# Designing a minibinder against ATP synthase F1 assembly factor 1

A binder at this site had to meet an exposed β-strand edge, whose backbone offered hydrogen bonds, while accommodating a mixture of oily and charged side chains around it. The target was ATP synthase mitochondrial F1 complex assembly factor 1 from Pentapetalae, possibly a single domain of it. All structures here were modeled, so every effect on binding is a prediction rather than a measurement.

Target sequence: MKTKLYHLLEHRAADCRYFVIPVWKGSGYTTMFMQVQMPHILFTGLEDYKARGTQAAPYFTVSHYKEFAETKDLVLIRGDIVFVNKLTDSEAKWLLETAQSFYLNDTRYKLVERFNKKTSEFDFKDVLRALDMPVM

Starting binder sequence: KRNFLLIEFDDPDSDLKTEKHQDPNHISIRLVDKGKVLEINVTNEEGITSEEFDRVFERVKEFLRSV

Modelled complex:
């Protein structure tokens, strides 16, 4: 990740710490609850979070390393899949890229802001439409 | 437990060139910076371990420090 994009992500994450992202599973989707605690991002099953709150273990964690940000214009990103029966490698990669798109794309970030700042106006169907997923 | 590394290098003005492929059984990384080359190929038919991935991640950092 380029340093300028990391700084935008870090700034926006400080203002909007939470989001929800559907992961397609073939016949439907499961929803991930995203907690952004830079330099870390935590992804938990939404139903697990609703049942256990802060005691729900993340399925997938992302860590950012800024050591080369000034010298190489580079932030290294490492993802760790904690429960391999909950997310495949391709699903986790897609989930990270999708989370980045919601925080770094100005139009998509409006949905993130609405979720965090105007939650009563948030409609998950808008997330499904942004991802071209079936709206049921 | 599985791990992956994402390095973003799609800037044509960058001196750092990268080729990366990763699946559950393979890690292939090639980094070129300032005429120096790092090439890593790890295969484990039982699946890449966290220890193997940690070692790859540290080798990438060591290369980037050296150039």
């Amino acid at each position: 990740m380029k340093t300028k994009l990391y700084h935008l992500l870090e700034h926006r994450a400080a203002d909007c710490r939470y989001f929800v992202i559907p992961v397609w599973k073939g016949s439907g989707y499961t929803t991930m609850f995203m907690q952004v605690q830079m330099p870390h991002i935590l992804f938990t099953g939404l139903e697990d979070y609703k049942a256990r709150g802060t005691q729900a273990a993340p399925y997938f964690t992302v860590s950012h390393y800024k050591e080369f940000a000034e010298t190489k214009d580079l932030v290294l990103i490492r993802g760790d899949i904690v429960f391999v029966n909950k997310l495949t490698d391709s699903e986790a990669k897609w989930l990270l890229e999708t989370a980045q798109s919601f925080y770094l794309n100005d139009t998509r970030y409006k949905l993130v802001e609405r979720f965090n700042k105007k939650t009563s106006e948030f409609d998950f169907k808008d997330v499904l439409r942004a991802l071209d997923m079936p709206v049921m | 437990k599985r791990n992956f590394l994402l390095i973003e290098f799609d800037d044509p003005d960058s001196d750092l060139k990268t080729e990366k492929h990763q699946d559950p059984n393979h890690i292939s990384i090639r980094l070129v910076d300032k005429g120096k080359v790092l090439e890593i190929n790890v295969t484990n038919e039982e699946g890449i371990t966290s220890e193997e991935f940690d070692r790859v991640f540290e080798r990438v950092k060591e290369f980037l420090r050296s150039v």

The 67-residue binder paired its first strand with target Ile77, Gly79 and Ile81, and laid a helix across target Tyr65, Phe68, Leu76 and Arg78. Each variant was built on and compared with the best design so far, called the reference. Below, changed residues belong to the binder and their contact partners to the target.

## The strand edge and the helix face

The first variant combined F4N and L5V. Phe4 had rested against Phe60, Gly79 and Ala92 and bonded to the Gly79 backbone, while Leu5 grazed Ile77. The variant was predicted to perform worse than the reference. Asn4 hydrogen-bonded to Asp80, and Val5 took over the Gly79 bond and touched Ile81. Without the ring, the strand apparently slipped out of register.

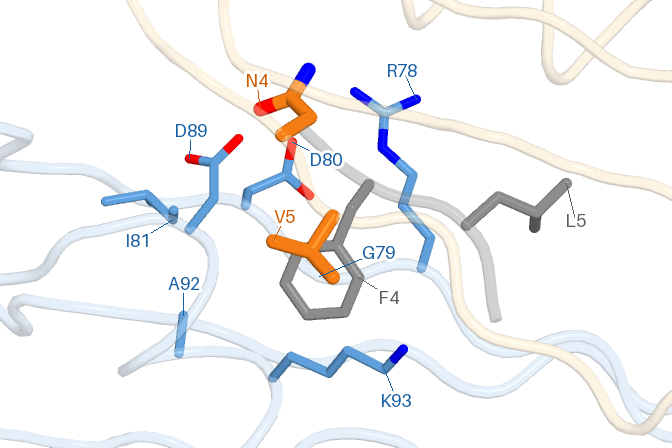
F4N and L5V near target Gly79, Asp80 and Ile81, with old side chains gray, new ones orange and target residues blue. These views use one predicted model apiece and draw its polar contacts as dashes; the description keeps to bonds found in a majority of the models.

F9Y, F57R and V67P came next. Phe9 had touched Leu74, Phe57 had lain across Tyr65, Leu76 and Arg78, and Val67 had brushed Lys72. Computed affinity fell sharply, and the binder could not be placed reliably. An arginine facing nonpolar residues and another positive charge was a plausible, unproven culprit.

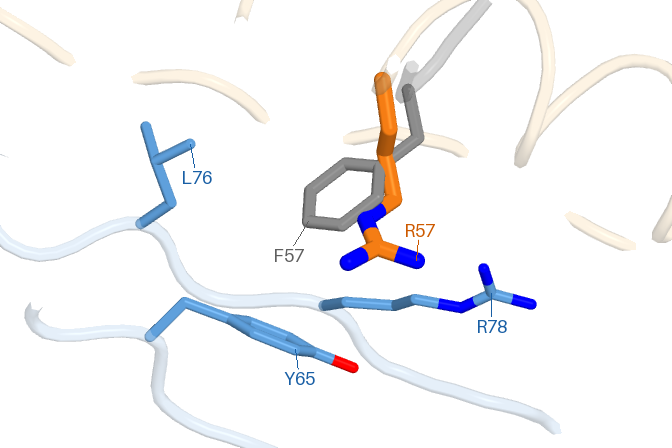
F57R, overlaid on the earlier pose, with target Tyr65, Leu76 and Arg78.

D54L and V67F replaced an aspartate salt-bridged to Arg78 and the valine near Lys72. They produced weaker predicted binding. Leu54 hardly reached Arg78 and Phe67 found no stable partner, so a charge pair seemed to have been surrendered for nothing.

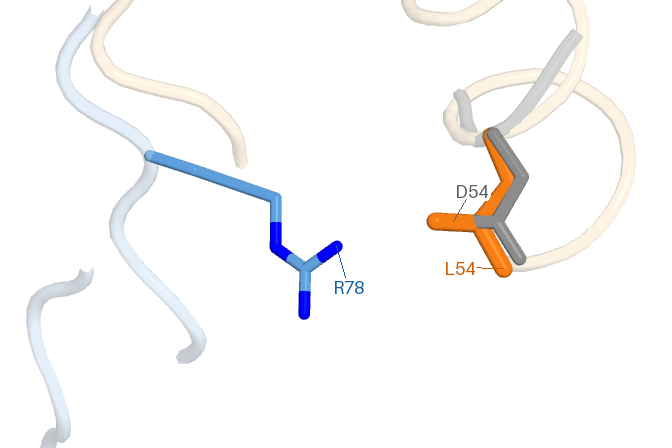
D54L beside target Arg78.

R2K, F4T and V67Q altered the ring at position 4, the valine near Lys72, and Arg2, which bonded to the Ile81 backbone and paired with Asp89. Predicted affinity went down. Binder Lys2 kept the backbone bond and touched Val84, but lost the salt bridge. Thr4 met Ile81 and hydrogen-bonded to Asp89, probably a poor substitute for the ring. Gln67 remained peripheral.

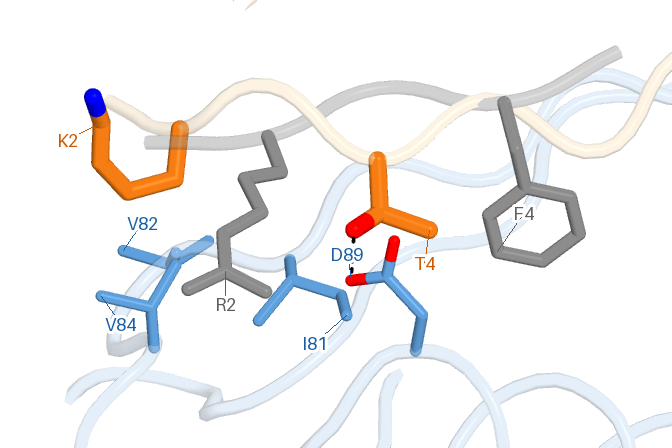
F4T and R2K near target Ile81, Val84 and Asp89, with the old binder overlaid on the new pose.

## The N-terminal strand and its neighbors

K1M and L6I changed a lysine lying against Asp80 and a leucine bonded to the Ile77 backbone. The variant was predicted to outperform the reference and replaced it. Binder Met1 settled on Val82, while Ile6 kept the backbone bond and added contacts with Ile77 and Leu96. Binder Asn3 also gained a hydrogen bond to Asp80. Better nonpolar packing, or isoleucine's preference for strands, may have helped.

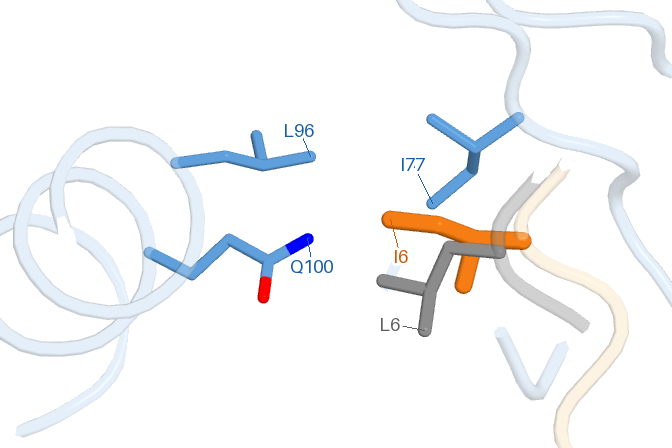
L6I with target Ile77, Leu96 and Gln100.

F4Y and F53L modified the ring at position 4, which now also touched Ile81 and Lys93, and a helix ring resting on Arg78. The pair was scored as strongly affinity-lowering in the model. Tyr4 moved to Arg78 and Asp80, Leu53 had no steady contact, and the backbone bonds to Ile77 and Gly79 vanished. The added hydroxyl may have fitted poorly where phenylalanine had sat.

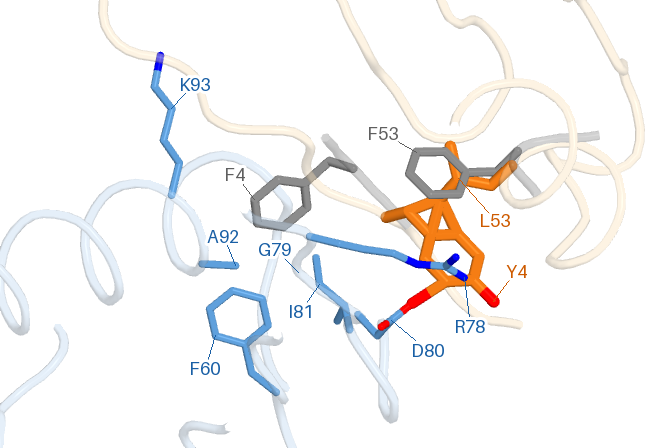
F4Y and F53L with target Phe60, Arg78, Gly79 and Asp80.

M1W and L64M replaced the methionine on Val82 and a leucine touching Phe68, Lys72 and Leu76. The expected result was weaker binding. Trp1 kept Val82 and added Asp80, and Met64 added Leu74, although binder Phe4 lost Lys93 and Phe9 lost target Lys2. These shifts offered no clear explanation.

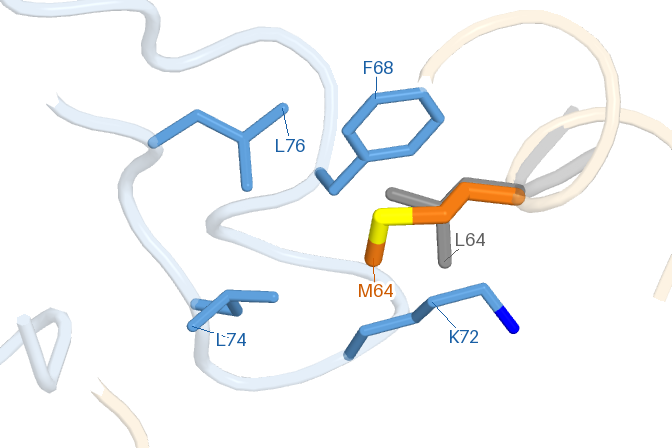
L64M among target Phe68, Lys72, Leu74 and Leu76.

E8D and F53I changed a glutamate that skimmed target Met1 and the ring on Arg78. Predicted affinity dropped steeply. Asp8 gained a backbone bond to target Met1, but Ile53 scarcely met Arg78. A flat aromatic face can support arginine in a way that a branched aliphatic group cannot, which may account for the loss.

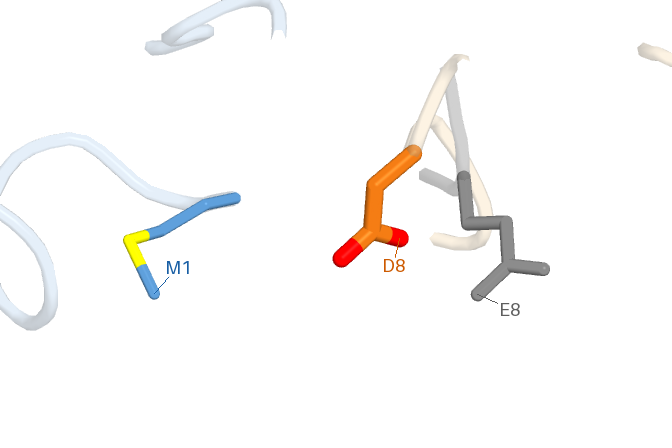
E8D beside target Met1.

L5G, I7L and E8R spanned the end of the strand, where Ile7 touched Leu74 and Leu76, and Leu5 and Glu8 lightly met Ile77 and target Met1. This variant performed far worse in prediction. Arg8 paired with Glu97, but the binder shifted, Leu7 left both leucines, and the backbone bonds to Gly79 and Ile81 broke. Glycine's flexibility may have loosened the strand.

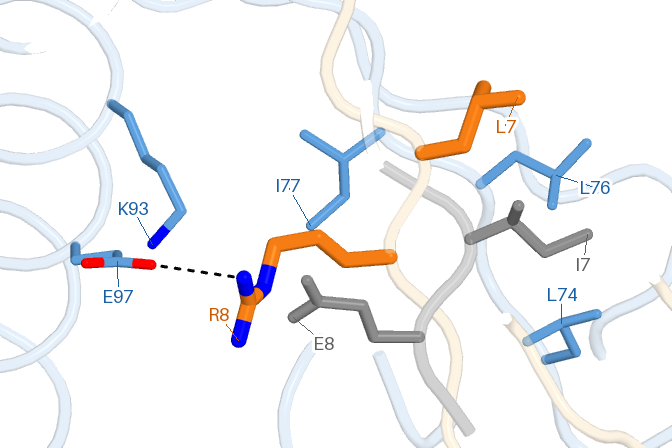
I7L and E8R with target Leu74, Leu76, Ile77 and Glu97.

R2L, F4M and K61L replaced the Asp89 partner, the ring on Phe60, and a lysine lying against Phe68. The model rated the set as strongly affinity-lowering. Leu61 kept Phe68, but Leu2 touched only Val84, and Met4 merely grazed Gly79 and Asp89. With the salt bridge gone, a flexible nonpolar chain at position 4 seemed unable to hold the strand.

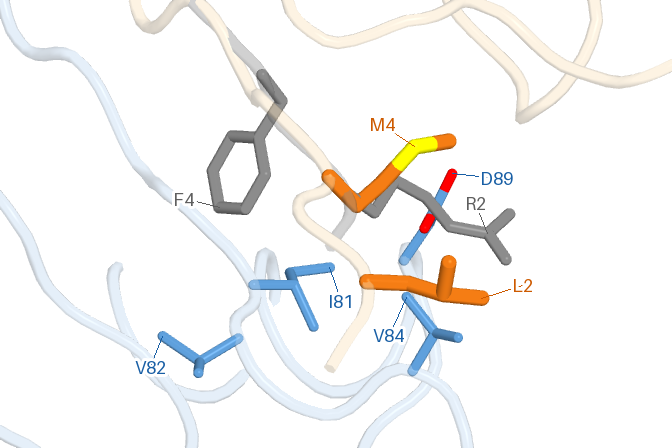
F4M and R2L near target Ile81, Val84 and Asp89, with the old binder overlaid on the new pose.

F4D and R65Y changed the same ring and an arginine that paired with Glu67 and leaned on Phe68. They produced much weaker predicted binding. Tyr65 kept both neighbors, with a hydrogen bond replacing the salt bridge, but Asp4 only skirted Gly79 and Asp80, and the pose moved. A carboxylate was probably ill suited to a nonpolar site flanked by aspartates.

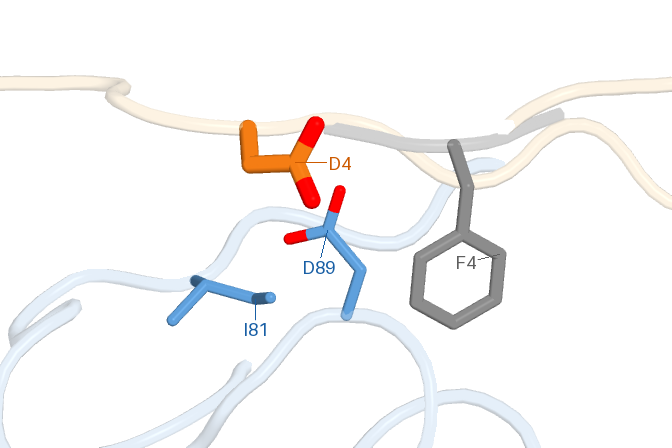
F4D near target Ile81 and Asp89, with the old binder overlaid on the new pose.

## The loops and the outlying positions

D11Q and L64I replaced an aspartate salt-bridged to target Lys2 and the leucine on Phe68, Lys72 and Leu76. Computed affinity was sharply down. Gln11 made little contact with the lysine, and Ile64 exchanged Lys72 for Leu74. The lost charge pair and isoleucine's lower helix propensity could both have contributed.

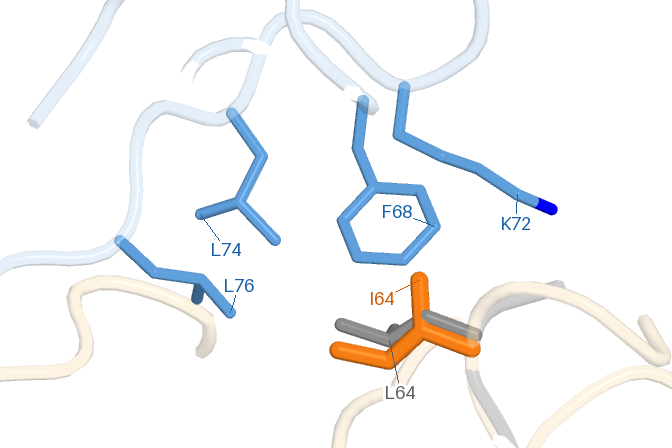
L64I with target Phe68, Lys72, Leu74 and Leu76.

I7F, F9H and F57Y altered Ile7 on Leu74 and Leu76, Phe9 on target Lys2, Asp73 and Leu74, and Phe57 on Tyr65, Leu76 and Arg78. The variant was predicted to perform far worse than the reference. Phe7 kept only Leu76, His9 had no steady partner, and Tyr57 lost Leu76. Poorer coverage of the two target leucines was a likely cause.

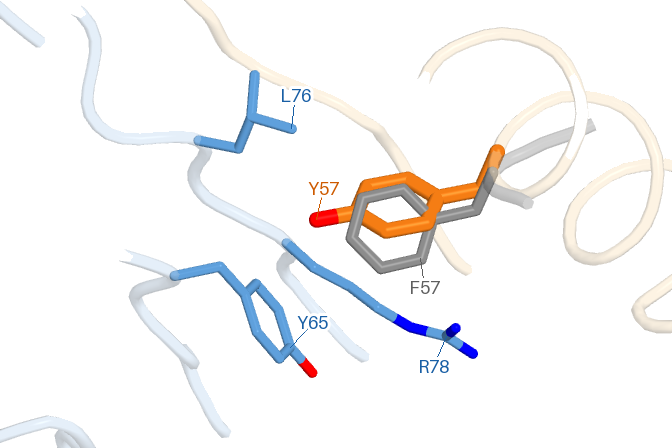
F57Y with target Tyr65, Leu76 and Arg78.

K20L, H21E and R55A involved a lysine close to the like charge of Lys93 and two residues without steady target contacts. The set was predicted to enhance affinity and became the reference. None of the new side chains held a contact, and binder Ile6 even lost its packing against Ile77 and Leu96. Relief of charge repulsion was one possible reason, though effects on the binder's own fold could not be excluded.

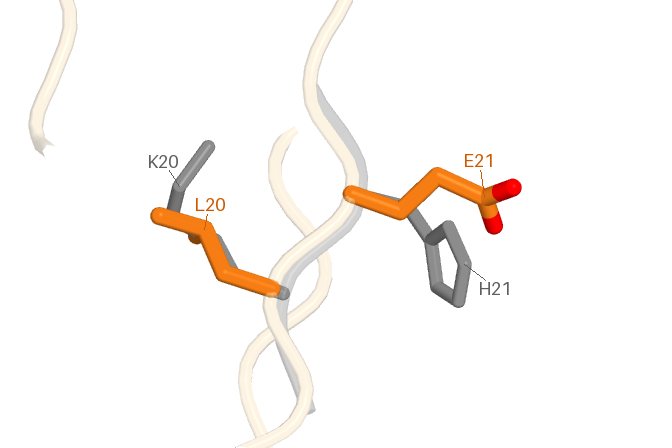
K20L and H21E, with no target residue close enough to draw.

F4Y returned with D33N, changing the ring on Phe60 and an aspartate paired with Lys72. The outcome was weaker modeled binding. Tyr4 kept the Gly79 bond this time but lost Phe60, Ile81, Ala92 and Lys93, while Asn33 only brushed Lys72. Tyrosine again seemed a poor fit, although the missing salt bridge may also have mattered.

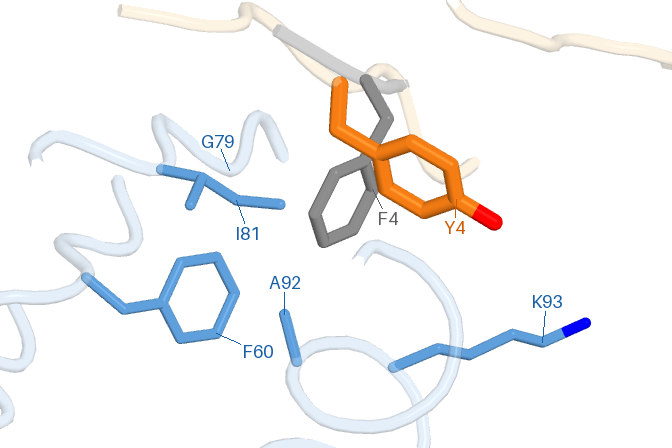
F4Y with target Phe60, Gly79, Ile81, Ala92 and Lys93.

D33Q, F53T and L64I replaced the Lys72 partner, the ring on Arg78 and the leucine on Phe68 and Leu76. Predicted affinity went far down. Ile64 added Leu74 and a hydrogen bond to Lys72, but Gln33 and Thr53 hardly met their former partners. The losses at these two charged target residues probably outweighed the additions.

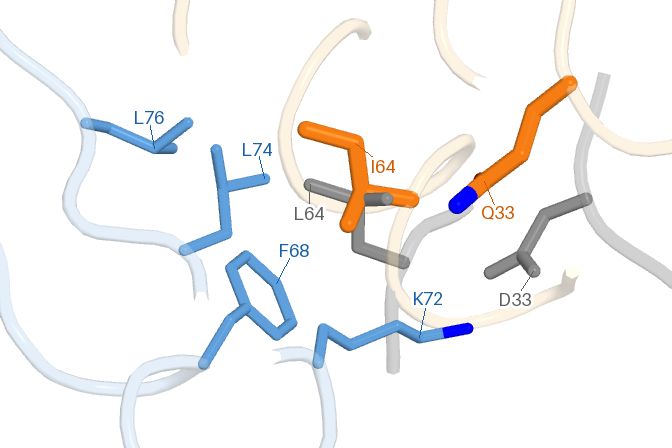
L64I and D33Q with target Phe68, Lys72, Leu74 and Leu76.

## The strand and its adjoining loop

I6Y and K61I changed the residue bonded to the Ile77 backbone and the lysine on Phe68. The variant was predicted to perform on par with the reference, which was retained. Ile61 kept Phe68, and Tyr6 kept the backbone bond, reached Lys93 and Leu96, and hydrogen-bonded to Glu97. Lost contacts with Val82, Leu74 and Asp73 may have offset these gains.

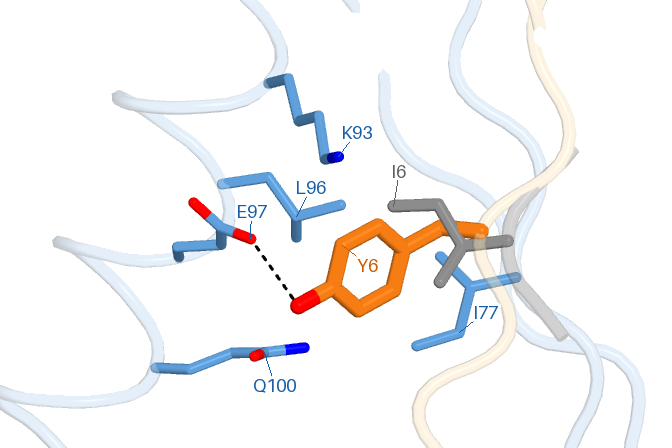
I6Y with target Ile77, Lys93, Leu96 and Glu97.

M1K and F4Q replaced the methionine on Val82 and the ring on Phe60. The model marked them as strongly affinity-lowering. Binder Lys1 only skimmed Val82 and Val84, and Gln4 hydrogen-bonded to Asp80. The backbone bonds to Ile81 and Gly79 passed to binder Asn3 and Leu5, a one-residue slip suggesting that the ring had set the strand's register.

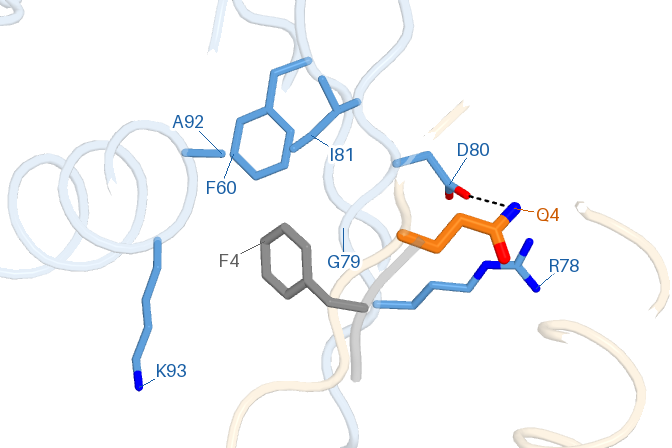
F4Q with target Phe60, Gly79, Asp80 and Ile81.

F9H and V32T changed the loop ring touching target Lys2, Asp73 and Leu74, and a valine with no steady target contact. They produced tighter predicted binding and were carried forward. His9 kept Leu74 and hydrogen-bonded to the Lys72 backbone, while Thr32 stayed out of contact. Histidine can both pack and hydrogen-bond, but it had done neither alongside I7F and F57Y, so any benefit probably depended on its surroundings.

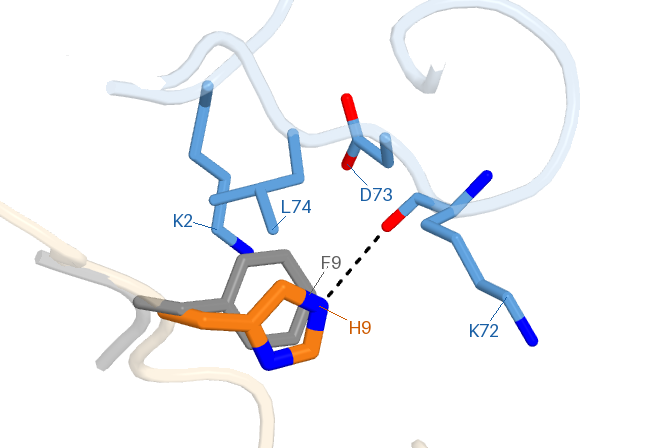
F9H with target Lys2, Lys72, Asp73 and Leu74.

## What the site asks of a binder

That variant was the best overall, carrying K1M, L6I, F9H, K20L, H21E, V32T and R55A. It was predicted to bind far better than the start, with a confidently modeled interface.

Final binder sequence: MRNFLIIEHDDPDSDLKTELEQDPNHISIRLTDKGKVLEINVTNEEGITSEEFDAVFERVKEFLRSV

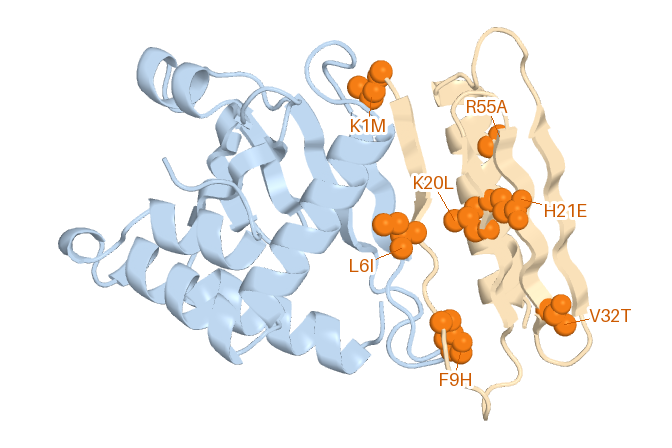
The final complex, with the target pale blue, the binder pale orange and changed side chains as orange spheres.

No change was tested alone, so the lessons rest on recurring patterns. The predictions favored a strand with binder positions 2, 4 and 6 bonded to target Ile81, Gly79 and Ile77. They favored phenylalanine at position 4 most consistently, since every variant replacing it fared worse, even with tyrosine. Methionine suited position 1, and position 6 accepted isoleucine or tyrosine.

Around target Phe68, Leu74, Leu76 and Arg78, the predictions favored nonpolar cover from binder Ile7, Phe53, Phe57 and Leu64, with His9 adding a hydrogen bond at the edge. They also favored keeping the charge pairs of binder Arg2, Asp11, Asp33, Asp54 and Arg65 with target Asp89, Lys2, Lys72, Arg78 and Glu67, respectively. They argued against shrinking the aromatic side chains on the helix, putting glycine in the pairing strand and, more tentatively, placing positive charge near target Lys93.